The target is the transcriptional repressor NrdR from Syntrophotalea carbinolica.

Target sequence: MKCPFCGFADTRVIDSRLGKEGNNIRRRRECSQCERRFTTFERVEDMLPLIIKKDARRQPFDRKKVIGGIQRACEKRPVSIATIEKIVDTLERQLQESGEREIESKIIGQAVMDALHDLDQVAYVRFASVYRQFKDINEFMAELKDILAEGGNVRDN

Starting nanobody sequence: ELQLVESGGGLVQAGGSLTVSCAASGRISSLSVIGWSRQAPGKERELVAGINWLGGTKYADSVKGRFTISRDNAKNTLYLQMNSLKPEDTAMYYCAAATGLRGYEDLVSGYSYWGQGTQVTVSG

Predicted structure:
Amino acid sequence: MKCPFCGFADTRVIDSRLGKEGNNIRRRRECSQCERRFTTFERVEDMLPLIIKKDARRQPFDRKKVIGGIQRACEKRPVSIATIEKIVDTLERQLQESGEREIESKIIGQAVMDALHDLDQVAYVRFASVYRQFKDINEFMAELKDILAEGGNVRDN
Amino acid sequence: ELQLVESGGGLVQAGGSLTVSCAASGRISSLSVIGWSRQAPGKERELVAGINWLGGTKYADSVKGRFTISRDNAKNTLYLQMNSLKPEDTAMYYCAAATGLRGYEDLVSGYSYWGQGTQVTVSG
């Protein structure tokens, strides 16, 4: 690891300790050139990627915001909160397994829409109407016609 | 409904290579996991390799470093490249998909979609 004081590439570990909760390793390092000491922490890289918004800004993944959006789309639908939480748990797990550091928000929205499409088509349409920001009513009606052609029924079953 | 059709199995000499493929007919939604399992005569079906919707992969320890799973989303096709094949790799290889809110472990369960399998036989 590079020395933060002089930039020398060769620093060595002189002490290692497991953190109190077992989820990180605290290491004391010494630079071979300038002999200064510093502390580093090793942890499993968490984890969830930063979300790239349409305006290119980065934000942390916000589980509560995703759950809230799904809950609103599922209002008065036969979809339990446990099912909604499982959708988000699955999404989080797959994001972690991908190893991506950043992901576009549209990819998350598409995953939620796909899950809702298979679960409840009314909730899917509700979510899509907010998430996609359709340009006009014709674009929205095209999406609705596609749903009707695929399923043929939007009833409770 | 999702249909899975495997192909590419056959007889190969130990140390050889083989690619099996799985053509999917139907929708494979986001959050799905797809992959390969195998069953040798008299043995239980075991996970070989899986790939999630974002490209994350998992391999059985017995095949790590020798097998590579990949998918072509445009062709809706899953591949398993098998290198350095051993007689122990002889089995029926099944393509499987675990849709909904399932993980890699579900690729060997009765809750997933299954193909009919393709036989891989490694001689020597």
């Amino acid at each position: 690891m590079k020395c933060p004081f002089c930039g020398f590439a060769d620093t060595r570990v002189i002490d290692s300790r497991l953190g109190k909760e077992g989820n990180n390793i605290r290491r004391r390092r010494e630079c071979s050139q300038c002999e200064r000491r510093f502390t580093t922490f090793e942890r499993v890289e968490d984890m969830l990627p930063l979300i790239i918004k349409k305006d290119a800004r980065r934000q942390p993944f916000d589980r509560k915001k995703v759950i809230g959006g799904i809950q609103r789309a599922c209002e008065k639908r036969p979809v339990s909160i446990a099912t909604i939480e499982k959708i988000v748990d699955t999404l989080e797990r797959q994001l972690q397994e991908s190893g991506e550091r950043e992901i576009e928000s549209k990819i998350i929205g598409q995953a939620v829409m796909d899950a809702l499409h298979d679960l409840d088509q009314v909730a899917y349409v509700r979510f899509a109407s907010v998430y996609r920001q359709f340009k006009d009513i014709n674009e929205f009606m095209a999406e609705l016609k596609d749903i009707l052609a695929e399923g043929g029924n939007v009833r409770d079953n | 409904e999702l249909q899975l059709v495997e192909s590419g199995g056959g007889l190969v000499q130990a140390g050889g290579s083989l690619t099996v493929s799985c053509a999917a007919s139907g929708r494979i939604s986001s959050l799905s996991v797809i992959g390969w399992s195998r069953q040798a005569p008299g043995k239980e079906r075991e996970l070989v390799a899986g790939i999630n919707w974002l490209g994350g992969t998992k391999y059985a320890d017995s095949v790590k470093g020798r097998f590579t799973i990949s998918r072509d989303n445009a062709k809706n096709t899953l591949y398993l490249q098998m290198n350095s094949l051993k007689p122990e790799d002889t089995a029926m290889y099944y393509c499987a998909a675990a849709t909904g809110l399932r993980g890699y472990e579900d690729l060997v369960s009765g809750y997933s979609y299954w193909g009919q399998g393709t036989q891989v036989t490694v001689s020597g």

All structures and outcomes here are computed, so statements about binding describe predicted interface quality and rest on no experiment.

The first variant swaps leucine 54 to histidine in the binder's CDR2 (numbering runs sequentially along each chain, not by an antibody scheme). Leu54 rests against the target's Gln94, Leu95 and Ser98. The variant ranks worse, and the starting design remains the incumbent. No reliable bound arrangement emerges, but a polar ring is plausibly a poor substitute for an aliphatic side chain beside the target's Leu95.

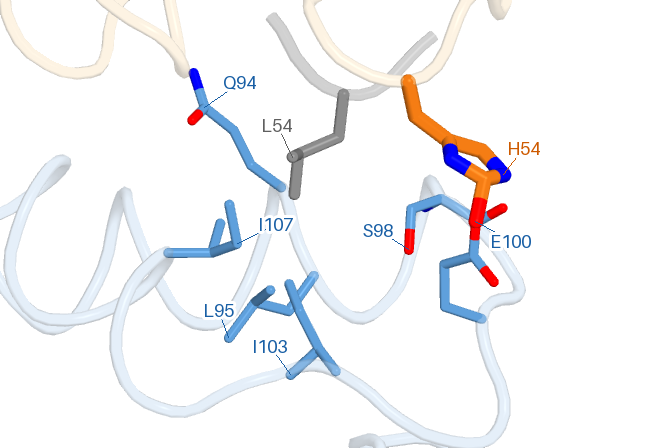
Leucine 54 to histidine near the target's Gln94, Leu95 and Ser98, with the old side chain gray, the new one orange and target residues blue. The close-ups each come from a single predicted structure, whose polar contacts are dashed; the text goes by what most predictions agree on, which may be fewer bonds.

Two CDR1 swaps come together: serine 30 to asparagine and leucine 31 to tyrosine. Ser30 touches the target's Ala111 and hydrogen-bonds to Asp114, while Leu31 lies against Thr90 and Leu91 and bonds to Gln94 through its backbone. The pair is predicted to bind more weakly and is dropped. Its placement is uncertain. Tyrosine may be too large for the leucine's seat, though either swap could be responsible.

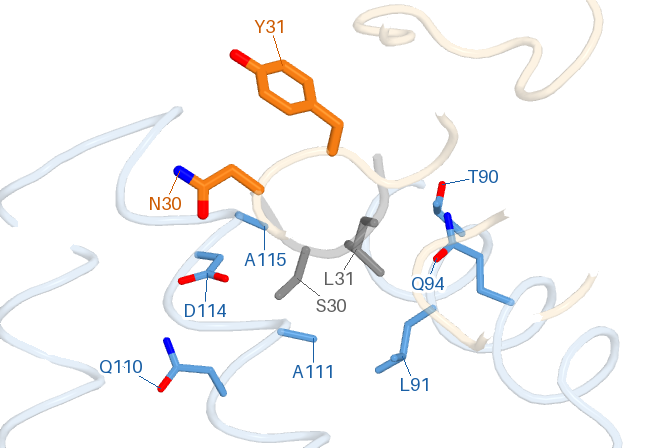
Serine 30 to asparagine and leucine 31 to tyrosine, laid onto the earlier pose beside the target's Thr90, Leu91, Ala111 and Asp114.

Also in CDR1, serine 29 to arginine replaces a residue that touches the target's Asp114 and hydrogen-bonds to Asp118. This variant ranks better and becomes the incumbent. Arg29 lies along Asp114, His117 and Asp118, forming a hydrogen bond to His117 and a salt bridge with Asp118. A long, positive side chain probably suits this acidic stretch of helix. Elsewhere, the binder's Asn52 gains a bond to the backbone of Gln94 and its Leu101 reaches Thr90, while its Leu54 loses touch with Gln94.

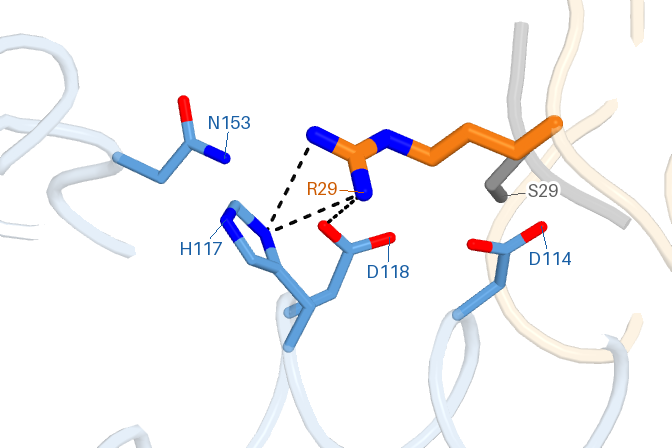
Serine 29 to arginine, with the target's Asp114, His117 and Asp118.

In CDR2, tryptophan 53 to valine replaces a ring that spans the target's Leu91, Gln94, Ile107 and Ala111. The variant ranks far worse and is set aside. It cannot be placed with confidence, and the likely reason is that valine, although hydrophobic, is too small to cover this broad, mostly nonpolar patch.

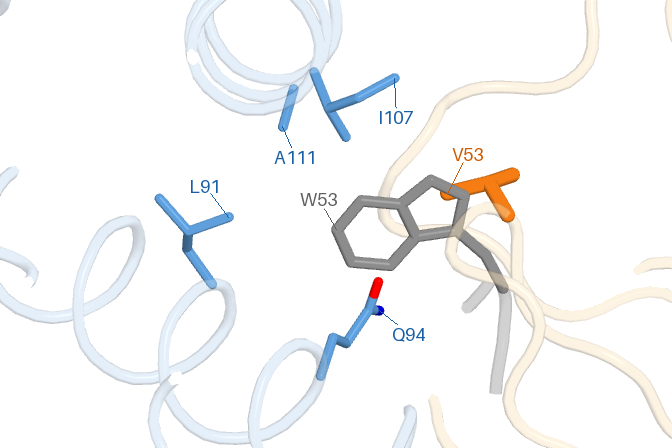
Tryptophan 53 to valine, with the target's Leu91, Gln94, Ile107 and Ala111.

A CDR3 variant combines arginine 102 to lysine with tyrosine 104 to phenylalanine. Arg102 only grazes the target's Thr90, Arg93 and Gln94, while Tyr104 leans on Glu97 and hydrogen-bonds to it. The variant is predicted to bind more tightly, and both swaps are carried forward. Lys102 bonds through its backbone to Arg93, and Phe104 still leans on Glu97 without the hydroxyl. The binder's Glu105 also gains a salt bridge with Arg93, and its Leu54 regains contact with Gln94. The loop may settle more favorably around Arg93, but neither swap can be credited alone.

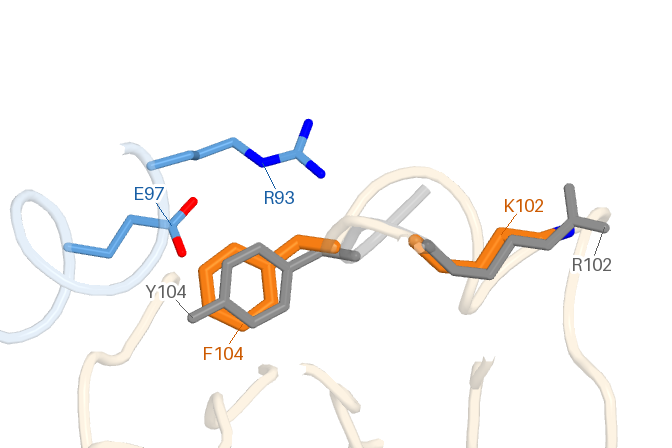
Arginine 102 to lysine and tyrosine 104 to phenylalanine, with the target's Arg93 and Glu97.

Valine 33 to tyrosine in CDR1 is paired with asparagine 52 to leucine in CDR2. Val33 lightly brushes the target's Gln94, whereas Asn52 sits against Gln94 and hydrogen-bonds to its backbone and to Glu97. The pair ranks far worse, leaving the incumbent in place. There is no dependable model of the complex. Leucine cannot make asparagine's side-chain hydrogen bonds and tyrosine adds bulk nearby, so either could contribute.

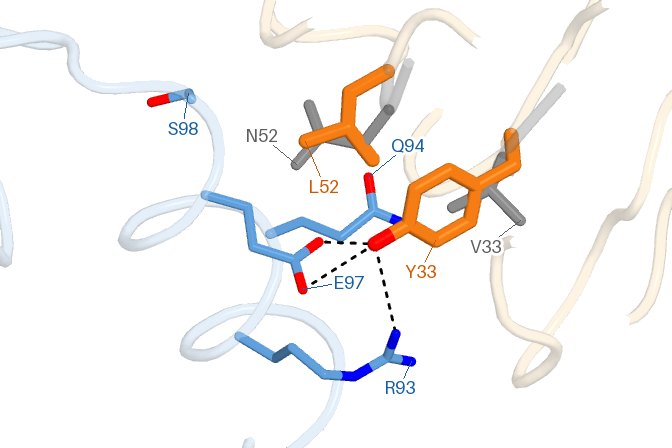
Asparagine 52 to leucine and valine 33 to tyrosine, with the target's Arg93, Gln94, Glu97 and Ser98.

Leucine 54 to histidine is now made in the current incumbent, where Leu54 contacts the target's Gln94, Leu95 and Ile103. Binding is predicted to be far weaker, and the leucine stays. The binder again has no well-defined position. A loss in both backgrounds strengthens the inference that this site favors a nonpolar side chain.

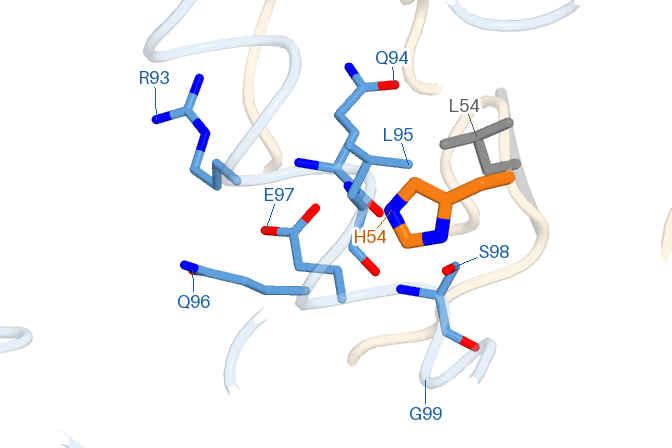
Leucine 54 to histidine, laid onto the earlier pose beside the target's Gln94, Leu95 and Ser98.

Arginine 29 to serine restores the starting residue in CDR1. In the incumbent, Arg29 hydrogen-bonds to the target's His117 and the backbone of Asp114, and forms a salt bridge with Asp118. The reversal ranks worse, so arginine is kept. Ser29 merely touches Asp114, which supports the idea that arginine's reach and charge matter here.

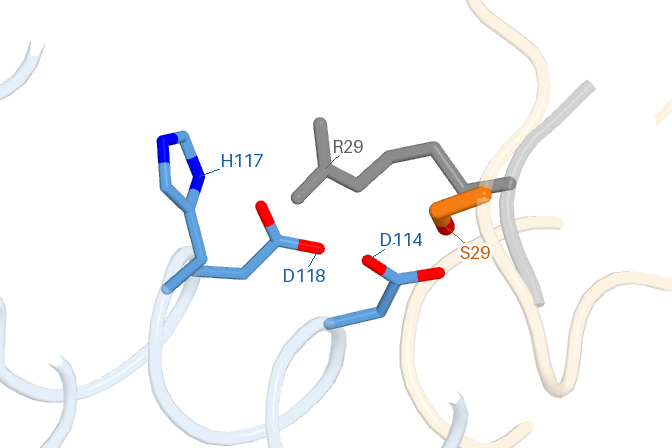
Arginine 29 to serine, with the target's Asp114, His117 and Asp118.

In CDR3, leucine 101 to aspartate changes a residue lying against the target's Lys86 and Ile87. The variant is predicted to bind far more weakly and is discarded. Its contacts cannot be assigned reliably. Although a nearby lysine might seem to invite an acid, leucine probably uses the lysine's hydrocarbon stem and Ile87 as a nonpolar surface, where burying a carboxylate would be costly.

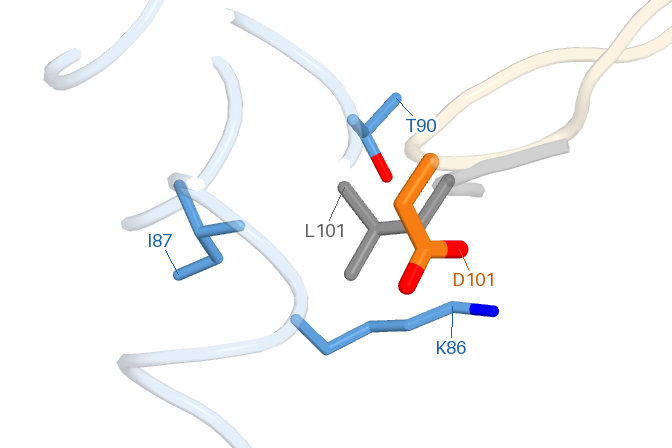
Leucine 101 to aspartate, laid onto the earlier pose beside the target's Lys86, Ile87 and Thr90.

Asparagine 52 to histidine alters the CDR2 residue that nestles against the target's Gln94 and bonds to its backbone and to Glu97. This variant ranks far worse and is not kept. No trustworthy pose results. Histidine can form hydrogen bonds too, so the trouble may lie in fitting its larger, rigid ring so close to the helix.

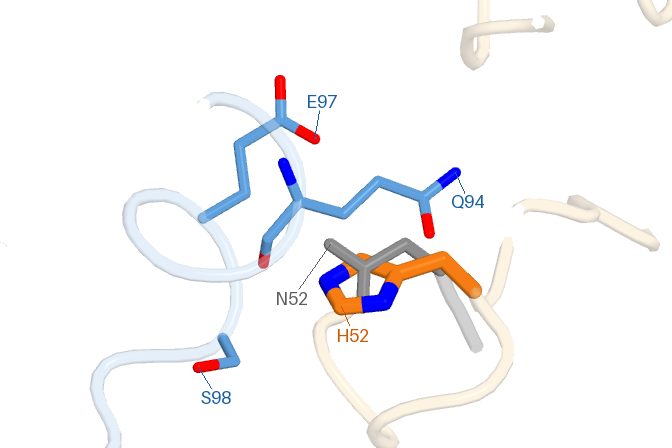
Asparagine 52 to histidine, with the target's Gln94, Glu97 and Ser98.

Glutamate 105 to arginine changes the CDR3 residue that forms a salt bridge with the target's Arg93. Predicted binding is far weaker, and the incumbent stands. The modelled complex is too uncertain to read, but replacing an attractive charge pair with two positive groups is a likely cause.

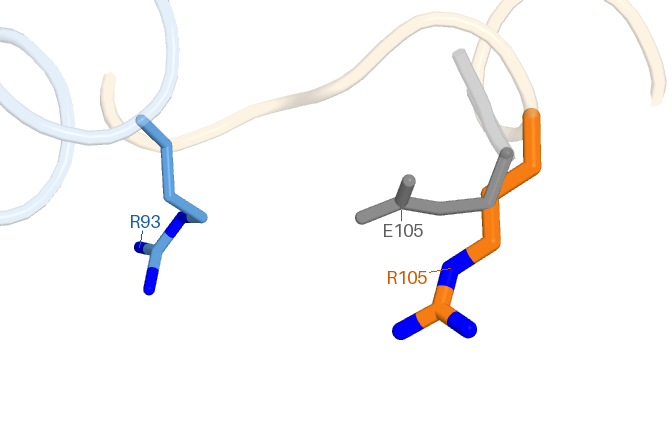
Glutamate 105 to arginine, with the target's Arg93.

Asparagine 52 to serine returns to the binder's contact with Gln94 and Glu97 of the target. The variant ranks about the same, and the incumbent keeps its asparagine. Ser52 still touches Gln94 but lacks the hydrogen bonds. In CDR3, Lys102 and Glu105 lose their bonds to Arg93, and Phe104 leaves Glu97. These losses do not explain the unchanged rank. Set beside the histidine and leucine variants, the result suggests that a compact polar residue matters more here than any particular bond.

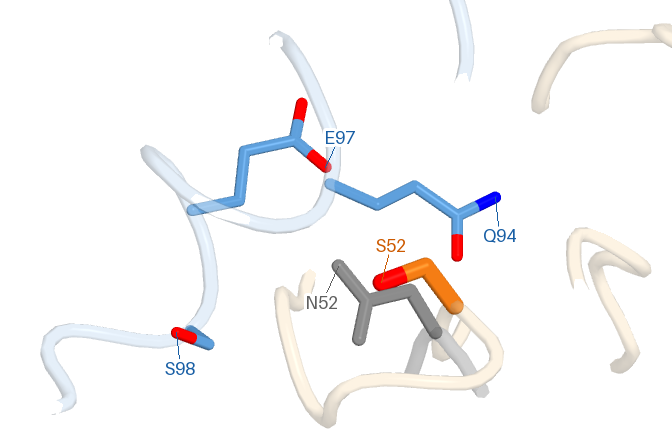
Asparagine 52 to serine, with the target's Gln94, Glu97 and Ser98.

Leucine 101 to methionine revisits the CDR3 contact with the target's Lys86 and Ile87. Predicted binding is essentially unchanged, and leucine is retained. Met101 covers the same residues, while the backbone bond from the binder's Lys102 shifts from Arg93 to Gln94. Taken with the aspartate variant, this suggests that the site needs nonpolar character but allows some freedom of shape.

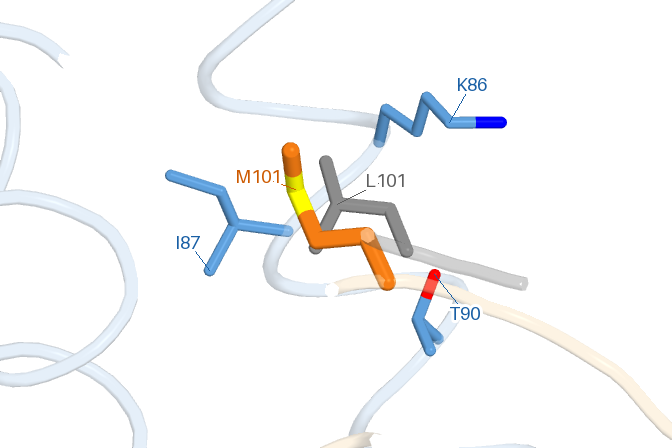
Leucine 101 to methionine, with the target's Lys86, Ile87 and Thr90.

Leucine 31 to isoleucine in CDR1 comes with glycine 103 to arginine in CDR3. Leu31 sits among the target's Thr90, Leu91 and Ala111, with its backbone bonded to Gln94, and Gly103 makes only glancing contact with Arg93. The variant ranks far worse, and neither swap is kept. It finds no convincing position on the target. Isoleucine's branching near the backbone may spoil the fit, or the new arginine may crowd and repel Arg93, and the two effects cannot be separated.

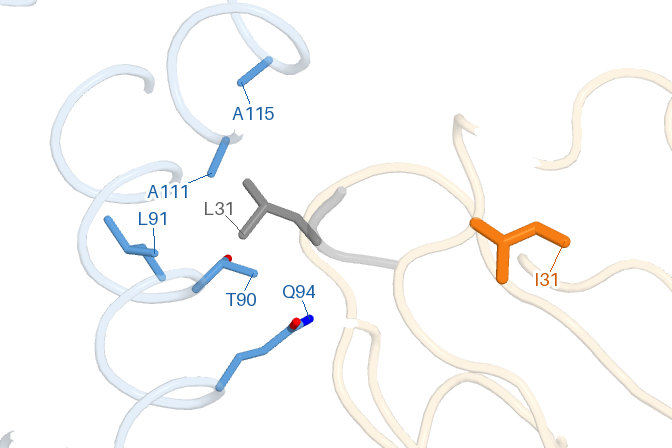
Leucine 31 to isoleucine, laid onto the earlier pose beside the target's Thr90, Leu91, Gln94 and Ala111.

Serine 32 to glycine changes a CDR1 residue that scarcely reaches the target's Gln94. The variant is predicted to bind more tightly and becomes the incumbent. Gly32 is just as marginal a contact, but other binder residues shift. Trp53 gains contact with Gln110 and a hydrogen bond to Asp114. Ser30 gains a bond to Asp118, while giving up its side-chain bond to Asp114 and its packing against Ala111 and Asp114. The benefit is probably indirect, with glycine's backbone freedom letting the loops reseat.

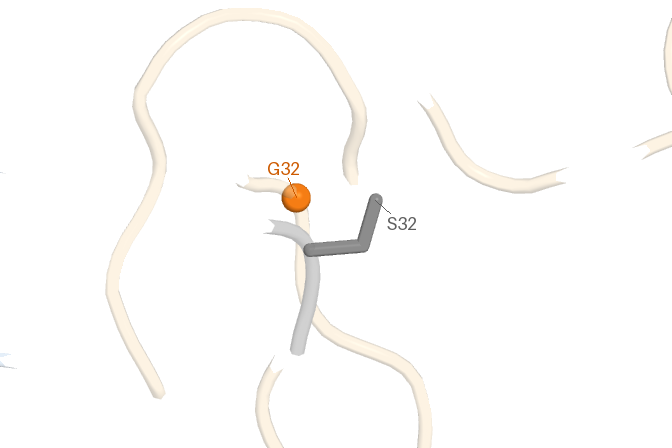
Serine 32 to glycine, with no target residue close enough to be drawn.

Serine 30 to arginine replaces a CDR1 residue that now hydrogen-bonds to the target's Asp118 and, through its backbone, to Asp114. The variant ranks worse, so serine stays. Arg30 keeps the backbone bond, lies against Gln110, Ala111 and Asp114, and forms a salt bridge with Asp114, but the bond to Asp118 is gone. The binder's Trp53 loses Gln110 and its bond to Asp114, picks up Ile107 and changes how it bonds to Gln94. Arginine may compete with tryptophan for the same surface, costing more than the salt bridge returns.

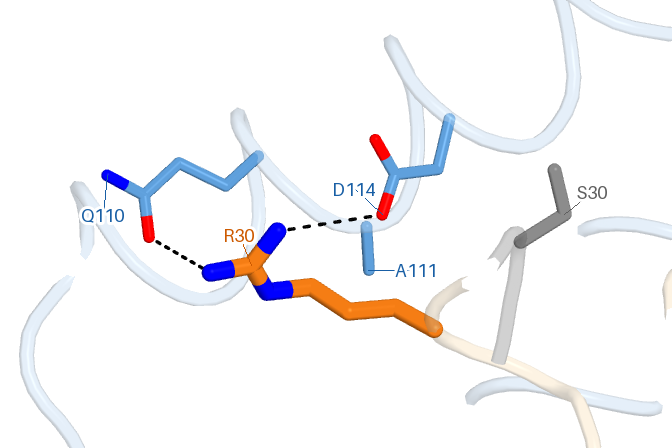
Serine 30 to arginine, with the old binder laid onto the new pose beside the target's Gln110, Ala111 and Asp114.

Arginine 29 to isoleucine alters a CDR1 side chain that, in the incumbent, hydrogen-bonds to the target's His117, rests on Asp118 and forms a salt bridge with Glu150. The variant is predicted to bind far more weakly and is dropped. Its pose is unresolved, but a short hydrocarbon side chain presumably offers little to these polar, mostly acidic neighbors.

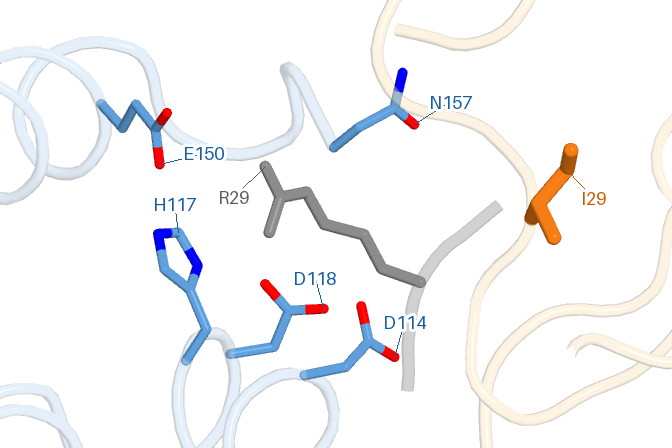
Arginine 29 to isoleucine, laid onto the earlier pose beside the target's Asp114, His117, Asp118 and Glu150.

The best design overall carries serine 29 to arginine, serine 32 to glycine, arginine 102 to lysine and tyrosine 104 to phenylalanine. It ranks far better than the starting design, and its interface is predicted with moderate confidence.

Final nanobody sequence: ELQLVESGGGLVQAGGSLTVSCAASGRIRSLGVIGWSRQAPGKERELVAGINWLGGTKYADSVKGRFTISRDNAKNTLYLQMNSLKPEDTAMYYCAAATGLKGFEDLVSGYSYWGQGTQVTVSG

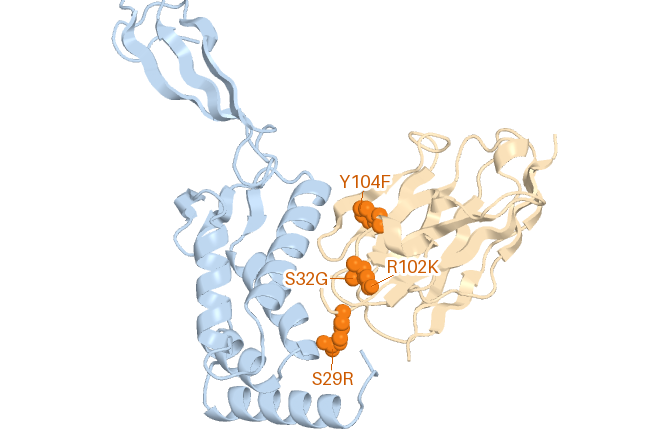
The whole final complex, with the target pale blue, the binder pale orange and the side chains that differ from the start as orange spheres.

The predictions favor a binder that lays nonpolar side chains across NrdR's helices and flanks them with complementary charges. In the binder's nonpolar group, Leu31 meets Thr90, Leu91 and Ala111, the large ring of Trp53 covers the surface around Ala111, and Leu54 lies against Gln94 and Leu95. Leucine or methionine at binder position 101 suits the target's Lys86 and Ile87. The favored charges on the binder are Arg29, facing the acidic region around Asp118 and Glu150, and Glu105, facing Arg93.

Around these, the predictions favor small binder residues: serine at 30, glycine at 32, and asparagine or serine at 52. Lys102 and Phe104 are supported only as a pair. The choices to avoid are shrinking the ring at 53 to valine, placing histidine at 52 or 54, putting an acid at 101, removing the charge at 29 and reversing it at 105. Arginine at 30 is also disfavored despite its salt bridge, so an added charge pair is best judged together with what it does to neighboring contacts.